# Designing a minibinder against DNA polymerase III subunit chi

Target: MSHVDFYILPGSQPDDRHQFACRLVEKAWHKGHRIHIHAESQAEAQRLDQLLWQFREDSFIPHRLQSDDSLKDTPVTIDWQTESLEHHNDVLINLAKAIPEQCTRFSRISEIVIQSPEVLATTREHYREYRELGFPPNTRDLRNRH

Starting binder: QEEEEEEREIRELVRRIKKLARELWELAKKNGGKYTKEVLEFFDEFHEIRKTGDVRRLEEFLERLEEFVRRYQ

Structure prediction before any mutation:
């Protein structure tokens, strides 16, 4: 049974979503989890690969693109392809328009919602899909928190 | 004051450490992942040292990282 969380952010920009994804990765990694970020595109995956170095002054997170096979023990992986999810990750962070195949292999699934029409529509569809799969999502509304 | 200067020193050390760690990580990727386990241990160690706020331990960590990078090349 996968635990599904939807984080509702006050911002509306793609960068708000990416910054939050990096913070989720950092927290999960410090708790000893292995994390996979499922991006919509190669460009988005590459942006996250770079952003993980830069999003906070103190961030120091080992991460790789999944295509970099030479670093197989890396606890944080990023990919954009729907057909190859690694079995060794505890947390899936989904940024793509579709829920990736085999998402139920992860113990935890995180969806990140920003206040843009496209992401709102997409994540609303994902919410319904997770319910239909038997994984009722937990909503974490962060719009009034600082 | 003395605390403000120490905080600035810590921030500068962190910046230097991160720059070097990023360079090392890129080298590890280009060289087929040689010494990947050792490189990952630096990431775990930094997390623990950074929590201490100890300038001396950060300086020692930076020196070890610099030495490791030299050997990697």
């Amino acid at each position: 049974m996968s635990h599904v969380d939807f984080y509702i952010l006050p911002g509306s920009q793609p960068d708000d979503r990416h910054q939050f994804a990096c913070r989720l990765v950092e927290k999960a990694w410090h708790k000893g989890h292995r994390i996979h970020i499922h991006a919509e595109s190669q460009a988005e995956a590459q942006r996250l690969d770079q952003l993980l170095w830069q999003f906070r002054e103190d961030s120091f997170i080992p991460h790789r693109l999944q295509s970099d096979d030479s670093l197989k023990d890396t606890p944080v992986t990023i990919d954009w392809q729907t057909e190859s999810l690694e079995h060794h990750n505890d947390v899936l962070i989904n940024l793509a328009k579709a829920i990736p195949e085999q998402c139920t292999r992860f113990s935890r699934i995180s969806e990140i919602v920003i206040q843009s029409p496209e992401v709102l529509a997409t994540t609303r569809e994902h919410y319904r899909e997770y319910r239909e799969l038997g994984f009722p999502p937990n909503t974490r509304d962060l719009r009034n928190r600082h | 004051q003395e605390e403000e200067e120490e905080e600035r020193e810590i921030r500068e050390l962190v910046r230097r450490i991160k720059k070097l760690a990023r360079e090392l990580w890129e080298l590890a990727k280009k060289n087929g992942g040689k010494y990947t386990k050792e490189v990952l241990e630096f990431f775990d160690e930094f997390h623990e040292i950074r929590k201490t706020g100890d300038v001396r331990r950060l300086e020692e960590f930076l020196e070890r990282l610099e030495e490791f990078v030299r050997r990697y090349q």

All structures and binding outcomes here are computed predictions, not measurements.

## Variant 1

Problem: Does Leu40→His + His47→Asp improve binding over the parent (the best design so far, here the starting binder)?

Solution: No, predicted binding worsens sharply, and no reliable complex emerges. In the parent's second helix, Leu40 touches target Pro62 and Asp73, and His47 hydrogen-bonds to target His30. Either replacement could be responsible.

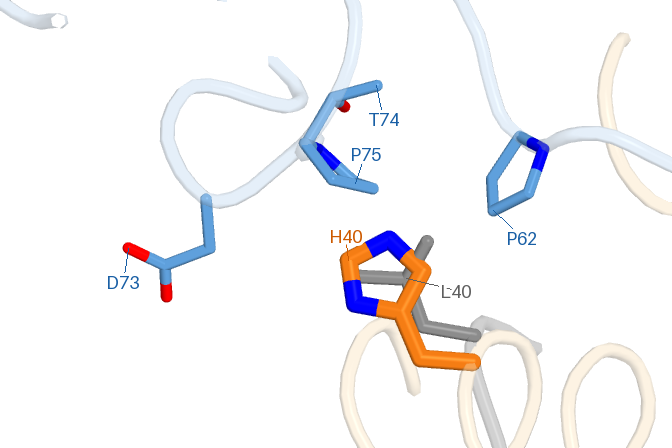
Leu40→His near target Pro62 and Asp73, with the old side chain gray, the new one orange and target residues blue. The close-ups each come from a single predicted structure, whose polar contacts are dashed; the text goes by what most predictions agree on, which may be fewer bonds.

## Variant 2

Problem: Is the Arg11→Lys + Glu12→Gln + Thr36→Leu + Phe43→Leu version a better binder than the parent?

Solution: No, it is predicted to be poorer. Lys11 forms a salt bridge with target Glu57, Gln12 makes no lasting contact, and Leu36 still touches target Leu71. The smaller Leu43 loses target Trp53 and Ile61, a plausible cause.

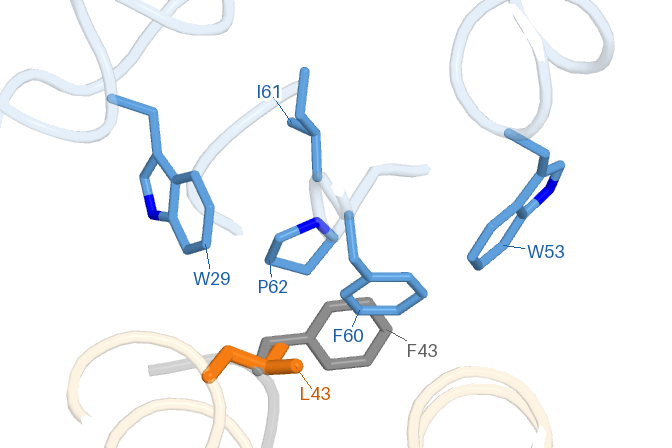
Phe43→Leu among target Trp29, Trp53, Phe60, Ile61 and Pro62.

## Variant 3

Problem: What is the net effect of Trp25→Ser + His47→Asn?

Solution: A large predicted loss, with no dependable placement of the binder. Trp25, in the first helix, lies against target Trp53, Pro62, His63, Leu71 and Thr74. Serine probably leaves that surface uncovered, although Asn47 may contribute.

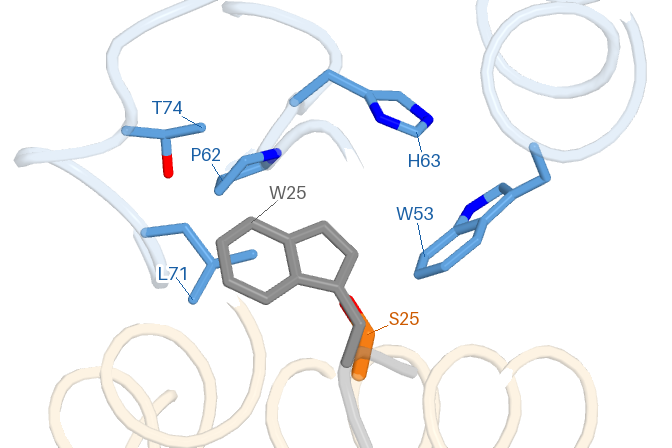
Trp25→Ser beside target Trp53, Pro62, His63, Leu71 and Thr74.

## Variant 4

Problem: Does Tyr35→Trp + Asp44→Ile + Phe46→Ala + His47→Asp improve the fit?

Solution: Yes, predicted binding improves, and this becomes the parent. Asp47 keeps the hydrogen bond to target His30 and adds contact with Trp29, despite the like-charged Glu26 nearby. Ala46 still touches target Phe60, as binder Val14 now does too. Loop residue Trp35 makes no lasting contact, and Ile44 only grazes target Trp29. No mutation earns sole credit, but tolerance of Asp47 casts suspicion on His40 in variant 1.

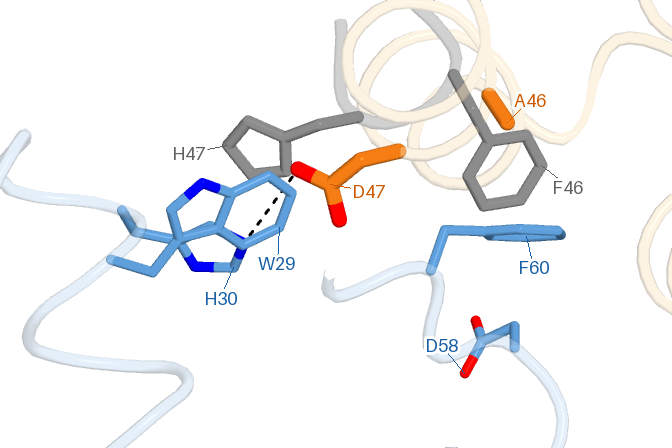
His47→Asp + Phe46→Ala near target Trp29, His30, Asp58 and Phe60.

## Variant 5

Problem: Does Ile44→Glu make a better binder?

Solution: No, the two are predicted to be on par, so the parent stays. Both side chains merely brush target Trp29, which may explain why charge matters little here.

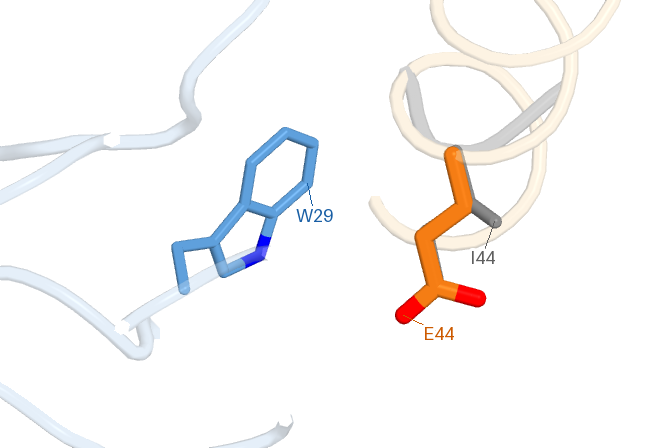
Ile44→Glu beside target Trp29.

## Variant 6

Problem: What is the net effect of Arg50→Ala?

Solution: A predicted gain, and the mutation is kept. Arg50 forms salt bridges with target Glu26 and Asp58 but sits near the positive Arg56. Alanine still touches target Asp58 and Phe60. Binder Lys51 now pairs with Glu26 and hydrogen-bonds to Asp58's backbone, while binder Asp47 bonds to Phe60's backbone. Removing the long side chain apparently lets its neighbours settle against the target.

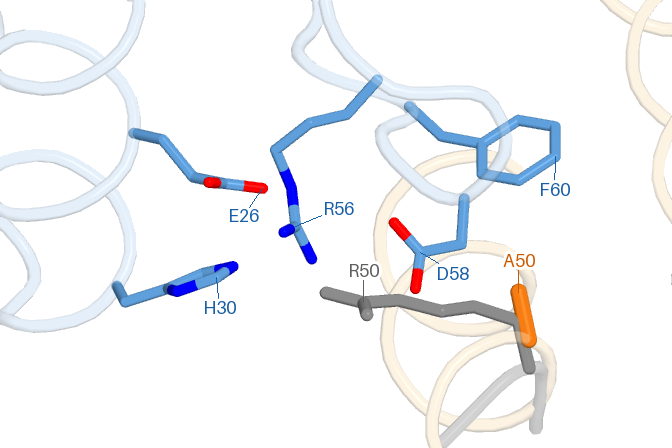
Arg50→Ala near target Glu26, Arg56, Asp58 and Phe60.

## Variant 7

Problem: Does Lys18→Glu + Phe43→Met improve binding?

Solution: No, predicted binding falls steeply, leaving no trustworthy complex. Lys18 hydrogen-bonds to the backbone of target Trp53, Arg56, Glu57 and Ser59. Backbone carbonyl oxygens welcome a positive amine and would repel glutamate. Met43 also removes an aromatic ring from beside target Trp53, Phe60 and Pro62.

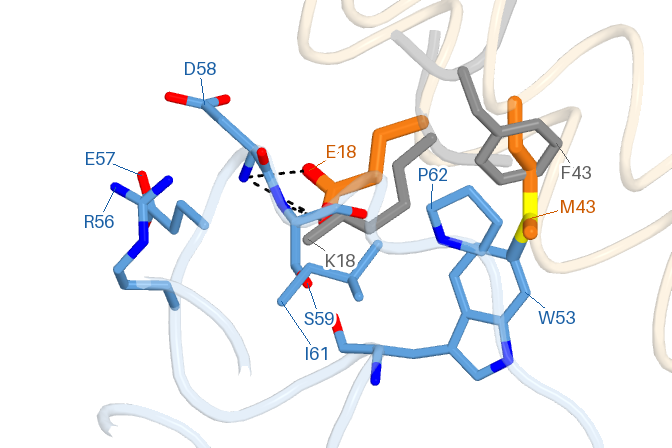
Lys18→Glu + Phe43→Met near target Trp53, Arg56, Glu57, Ser59 and Pro62.

## Variant 8

Problem: Is the Thr36→Leu + Ile44→Glu version a better binder?

Solution: Yes, it is predicted to be better, and becomes the parent. Leu36 rests against target Leu71 and Asp73, which threonine scarcely reaches, and Glu44 now leans on target Trp29. Since Glu44 alone is neutral in the previous parent, leucine's greater nonpolar reach is the likelier cause.

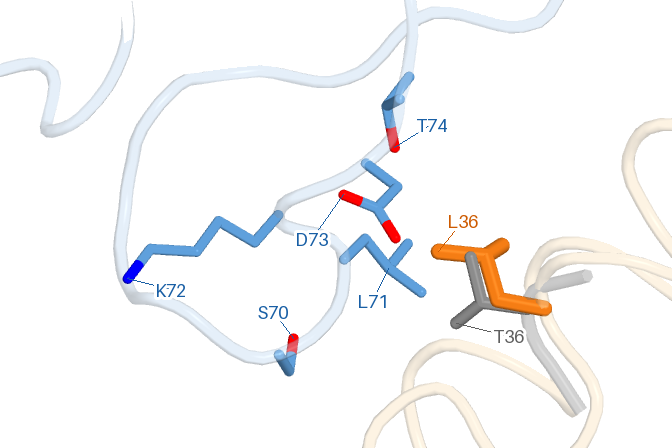
Thr36→Leu beside target Leu71 and Asp73.

## Variant 9

Problem: What is the net effect of Val14→Thr + Ile17→Ser?

Solution: A predicted loss. Both first-helix positions still touch target Phe60, but hydroxyl groups probably suit its ring less well than hydrocarbon does. Binder Arg15 also loses its salt bridge to target Glu57.

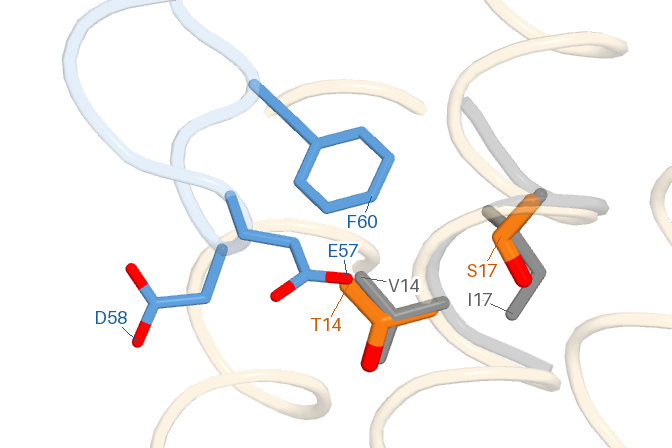
Val14→Thr + Ile17→Ser near target Glu57, Asp58 and Phe60.

## Variant 10

Problem: Does Val14→Thr + Trp25→Gln improve the fit?

Solution: No, predicted binding worsens greatly. Thr14 still meets target Phe60. Gln25 preserves tryptophan's hydrogen bond to the target's His63 backbone but loses the ring's broad packing, probably the larger cost.

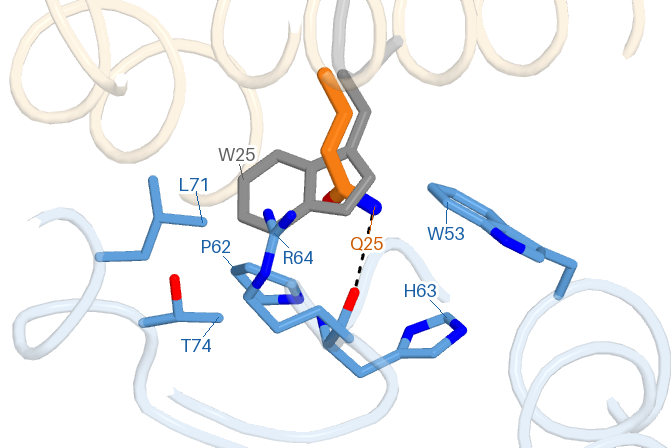
Trp25→Gln among target Trp53, Pro62, His63, Leu71 and Thr74.

## Variant 11

Problem: Does Ala28→Phe + Phe43→Leu make a better binder?

Solution: No, it is predicted to be poorer. Phe28 reaches target Leu71, but binder Trp25 loses that contact. Leu43 keeps target Pro62 while losing Trp53 and Phe60. As in variant 2, leucine seems too small to replace the ring.

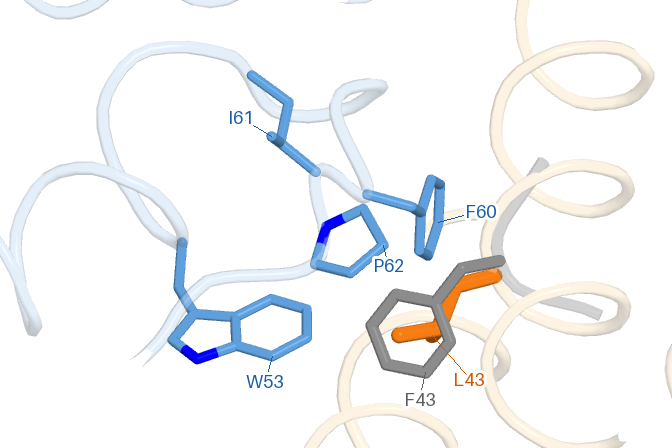
Phe43→Leu near target Trp53, Phe60 and Pro62.

## Variant 12

Problem: What is the net effect of Val14→Asp + Glu44→Asp?

Solution: A large predicted loss. Asp14 leaves target Phe60 for Asp58, plausibly trading nonpolar contact for charge repulsion. The shortened residue 44 hardly reaches target Trp29, and binder Asp47 and Lys51 lose their hydrogen bonds to the target's backbone.

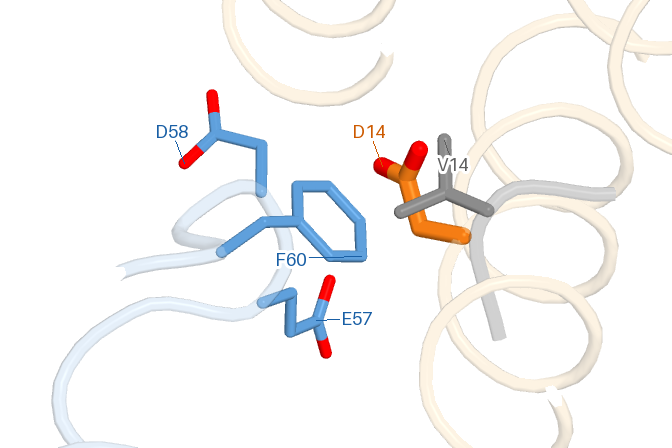
Val14→Asp near target Glu57, Asp58 and Phe60.

## Variant 13

Problem: Does Glu2→Ser + Trp25→Gln improve binding?

Solution: No, predicted binding is much worse. Position 2 has no lasting target contact in either form. Gln25 again retains only its bond to target His63, pointing to the missing ring.

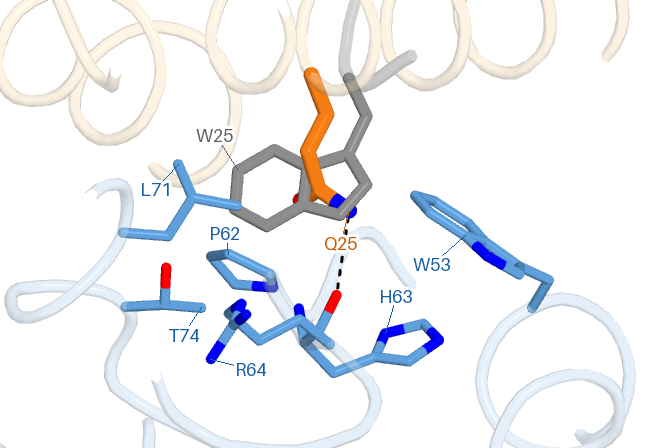
Trp25→Gln near target Trp53, Pro62, His63 and Leu71.

## Variant 14

Problem: Is the Arg11→Leu + Lys18→Arg + Leu40→Phe + Glu44→Asp version a better binder?

Solution: No, it is predicted to be far poorer, and cannot be placed reliably. Arginine keeps the charge at 18 but may not fit lysine's niche in the target backbone, and Phe40 may crowd target Pro62. Changes at 11, which grazes target Glu57, and 44, against target Trp29, further blur the cause.

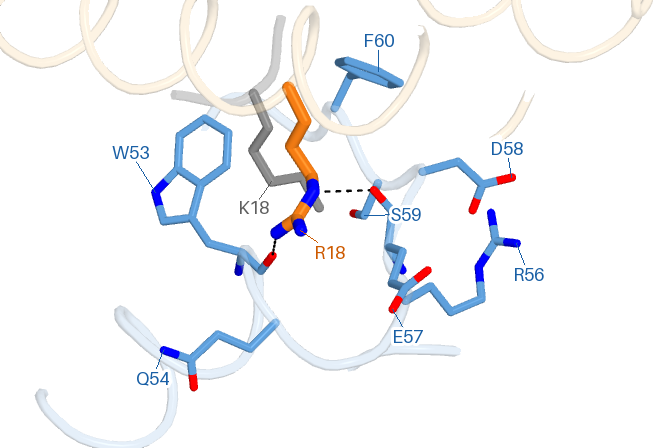
Lys18→Arg near target Trp53, Arg56, Glu57 and Ser59.

## Variant 15

Problem: What is the net effect of Leu24→Gly?

Solution: A predicted loss, although neither residue has lasting contact with the target. Glycine may loosen the first helix. That would fit the indirect damage: binder Ala21 and Asp47 lose interactions with target Phe60, and binder Leu36 with target Asp73.

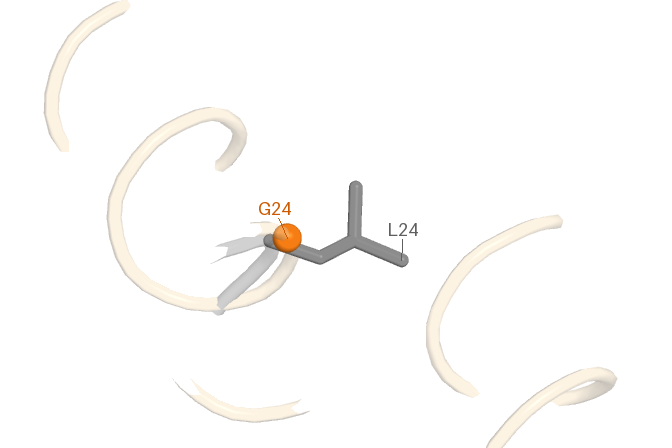
Leu24→Gly, with no target residue close enough to draw.

## Variant 16

Problem: Does Trp25→Gln alone improve the fit?

Solution: No, predicted binding drops sharply. Glutamine keeps the His63 backbone bond and touches Leu71 on the target, but loses packing with Trp53, Pro62, His63 and Thr74. This mutation alone suffices for a large loss, suggesting that the hydrogen bond cannot compensate for the ring.

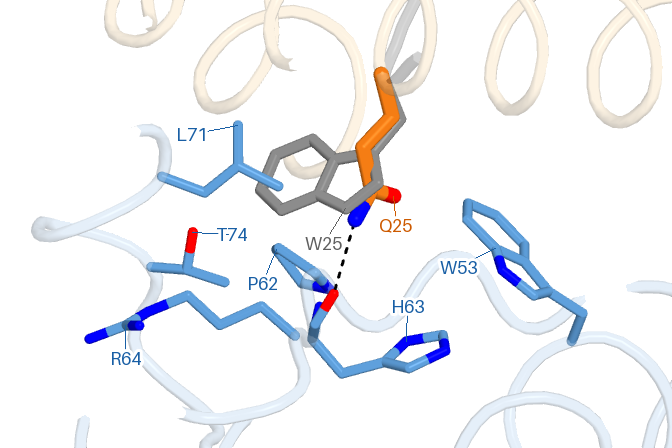
Trp25→Gln beside target Trp53, Pro62, His63, Leu71 and Thr74.

## Variant 17

Problem: Does Gly32→Thr + Leu36→His + Asp47→Lys + Lys51→Ser make a better binder?

Solution: No, it is predicted to be much poorer. Loop residue Thr32 settles against target Ser70, and His36 adds a hydrogen bond to target Asp73. However, Lys47 loses the bonds to target His30 and Phe60, and Ser51 gives up the salt bridges to target Glu26 and Asp58. These losses probably outweigh the additions.

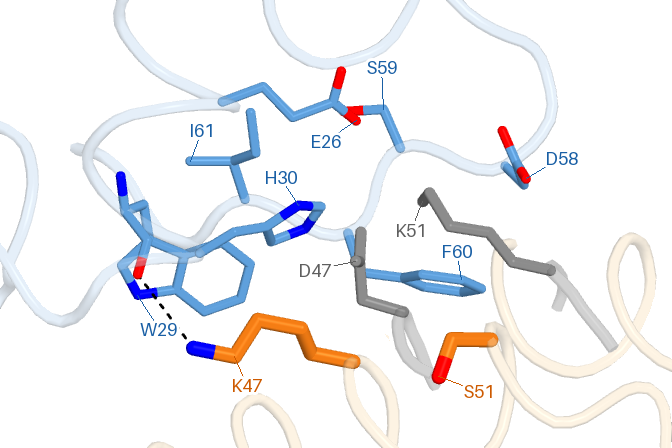
Asp47→Lys + Lys51→Ser near target Glu26, His30, Asp58 and Phe60.

## Variant 18

Problem: What is the net effect of Trp25→Gln + Ile49→Ala?

Solution: A predicted loss. Gln25 again keeps only target His63 and Leu71, while position 49 makes no lasting contact either way. The contacts do not explain why the loss is milder than with Gln25 alone.

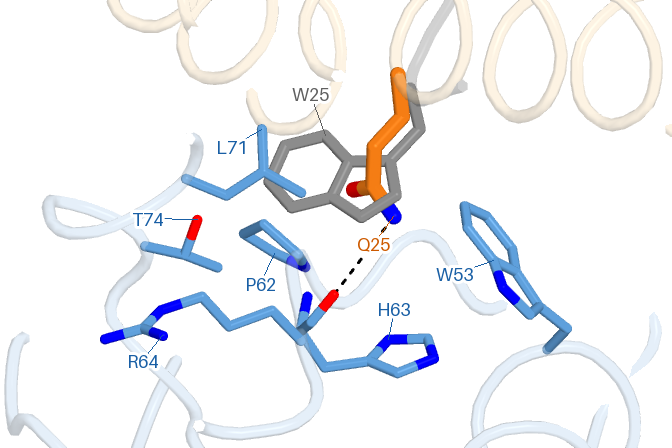
Trp25→Gln near target Trp53, Pro62, His63 and Leu71.

## Variant 19

Problem: Does Ile17→Arg + Leu36→Tyr + Asp47→Gly + Ala50→Tyr improve binding?

Solution: No, predicted binding worsens greatly, with no credible complex. Arg17 and Tyr50 bring charge and bulk to positions that touch target Phe60. Tyr36 may crowd target Leu71, and Gly47 lacks aspartate's hydrogen-bonding side chain. Their effects cannot be separated.

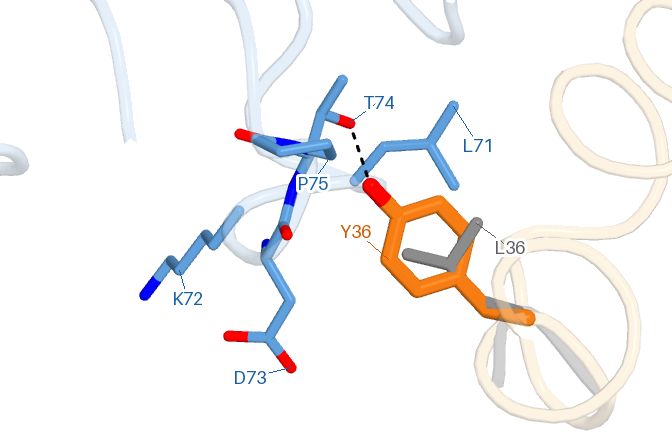
Leu36→Tyr near target Leu71 and Asp73.

## What the target wants

The best design is variant 8, predicted to bind far better than the starting binder. It carries Tyr35→Trp + Thr36→Leu + Asp44→Glu + Phe46→Ala + His47→Asp + Arg50→Ala.

Final binder: QEEEEEEREIRELVRRIKKLARELWELAKKNGGKWLKEVLEFFEEADEIAKTGDVRRLEEFLERLEEFVRRYQ

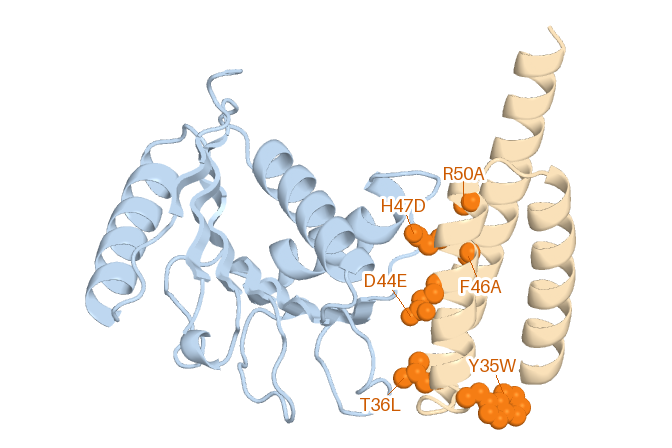
The final complex, with the target pale blue, the binder pale orange and side chains that differ from the start as orange spheres.

The predictions favor aromatic rings at the heart of the interface: binder Trp25 across target Trp53, Pro62, His63 and Leu71, and binder Phe43 against target Trp53, Phe60 and Pro62. They favor nonpolar Val14, Ile17, Ala21, Ala46 and Ala50 around target Phe60, and leucines at 36 and 40 facing target Leu71 and Pro62, respectively.

Among the binder's polar residues, they favor Lys18 against the backbone of the target's Trp53–Ser59 stretch, Asp47 bonded to target His30 and Phe60, and Lys51 paired with target Glu26 and Asp58. Position 44 appears more tolerant.

The evidence is most direct for keeping Trp25, preferring alanine to arginine at 50, and avoiding glycine at 24. Combined mutations also argue against shrinking Phe43, replacing Lys18 or Leu40, and putting polar or charged groups at 14 and 17.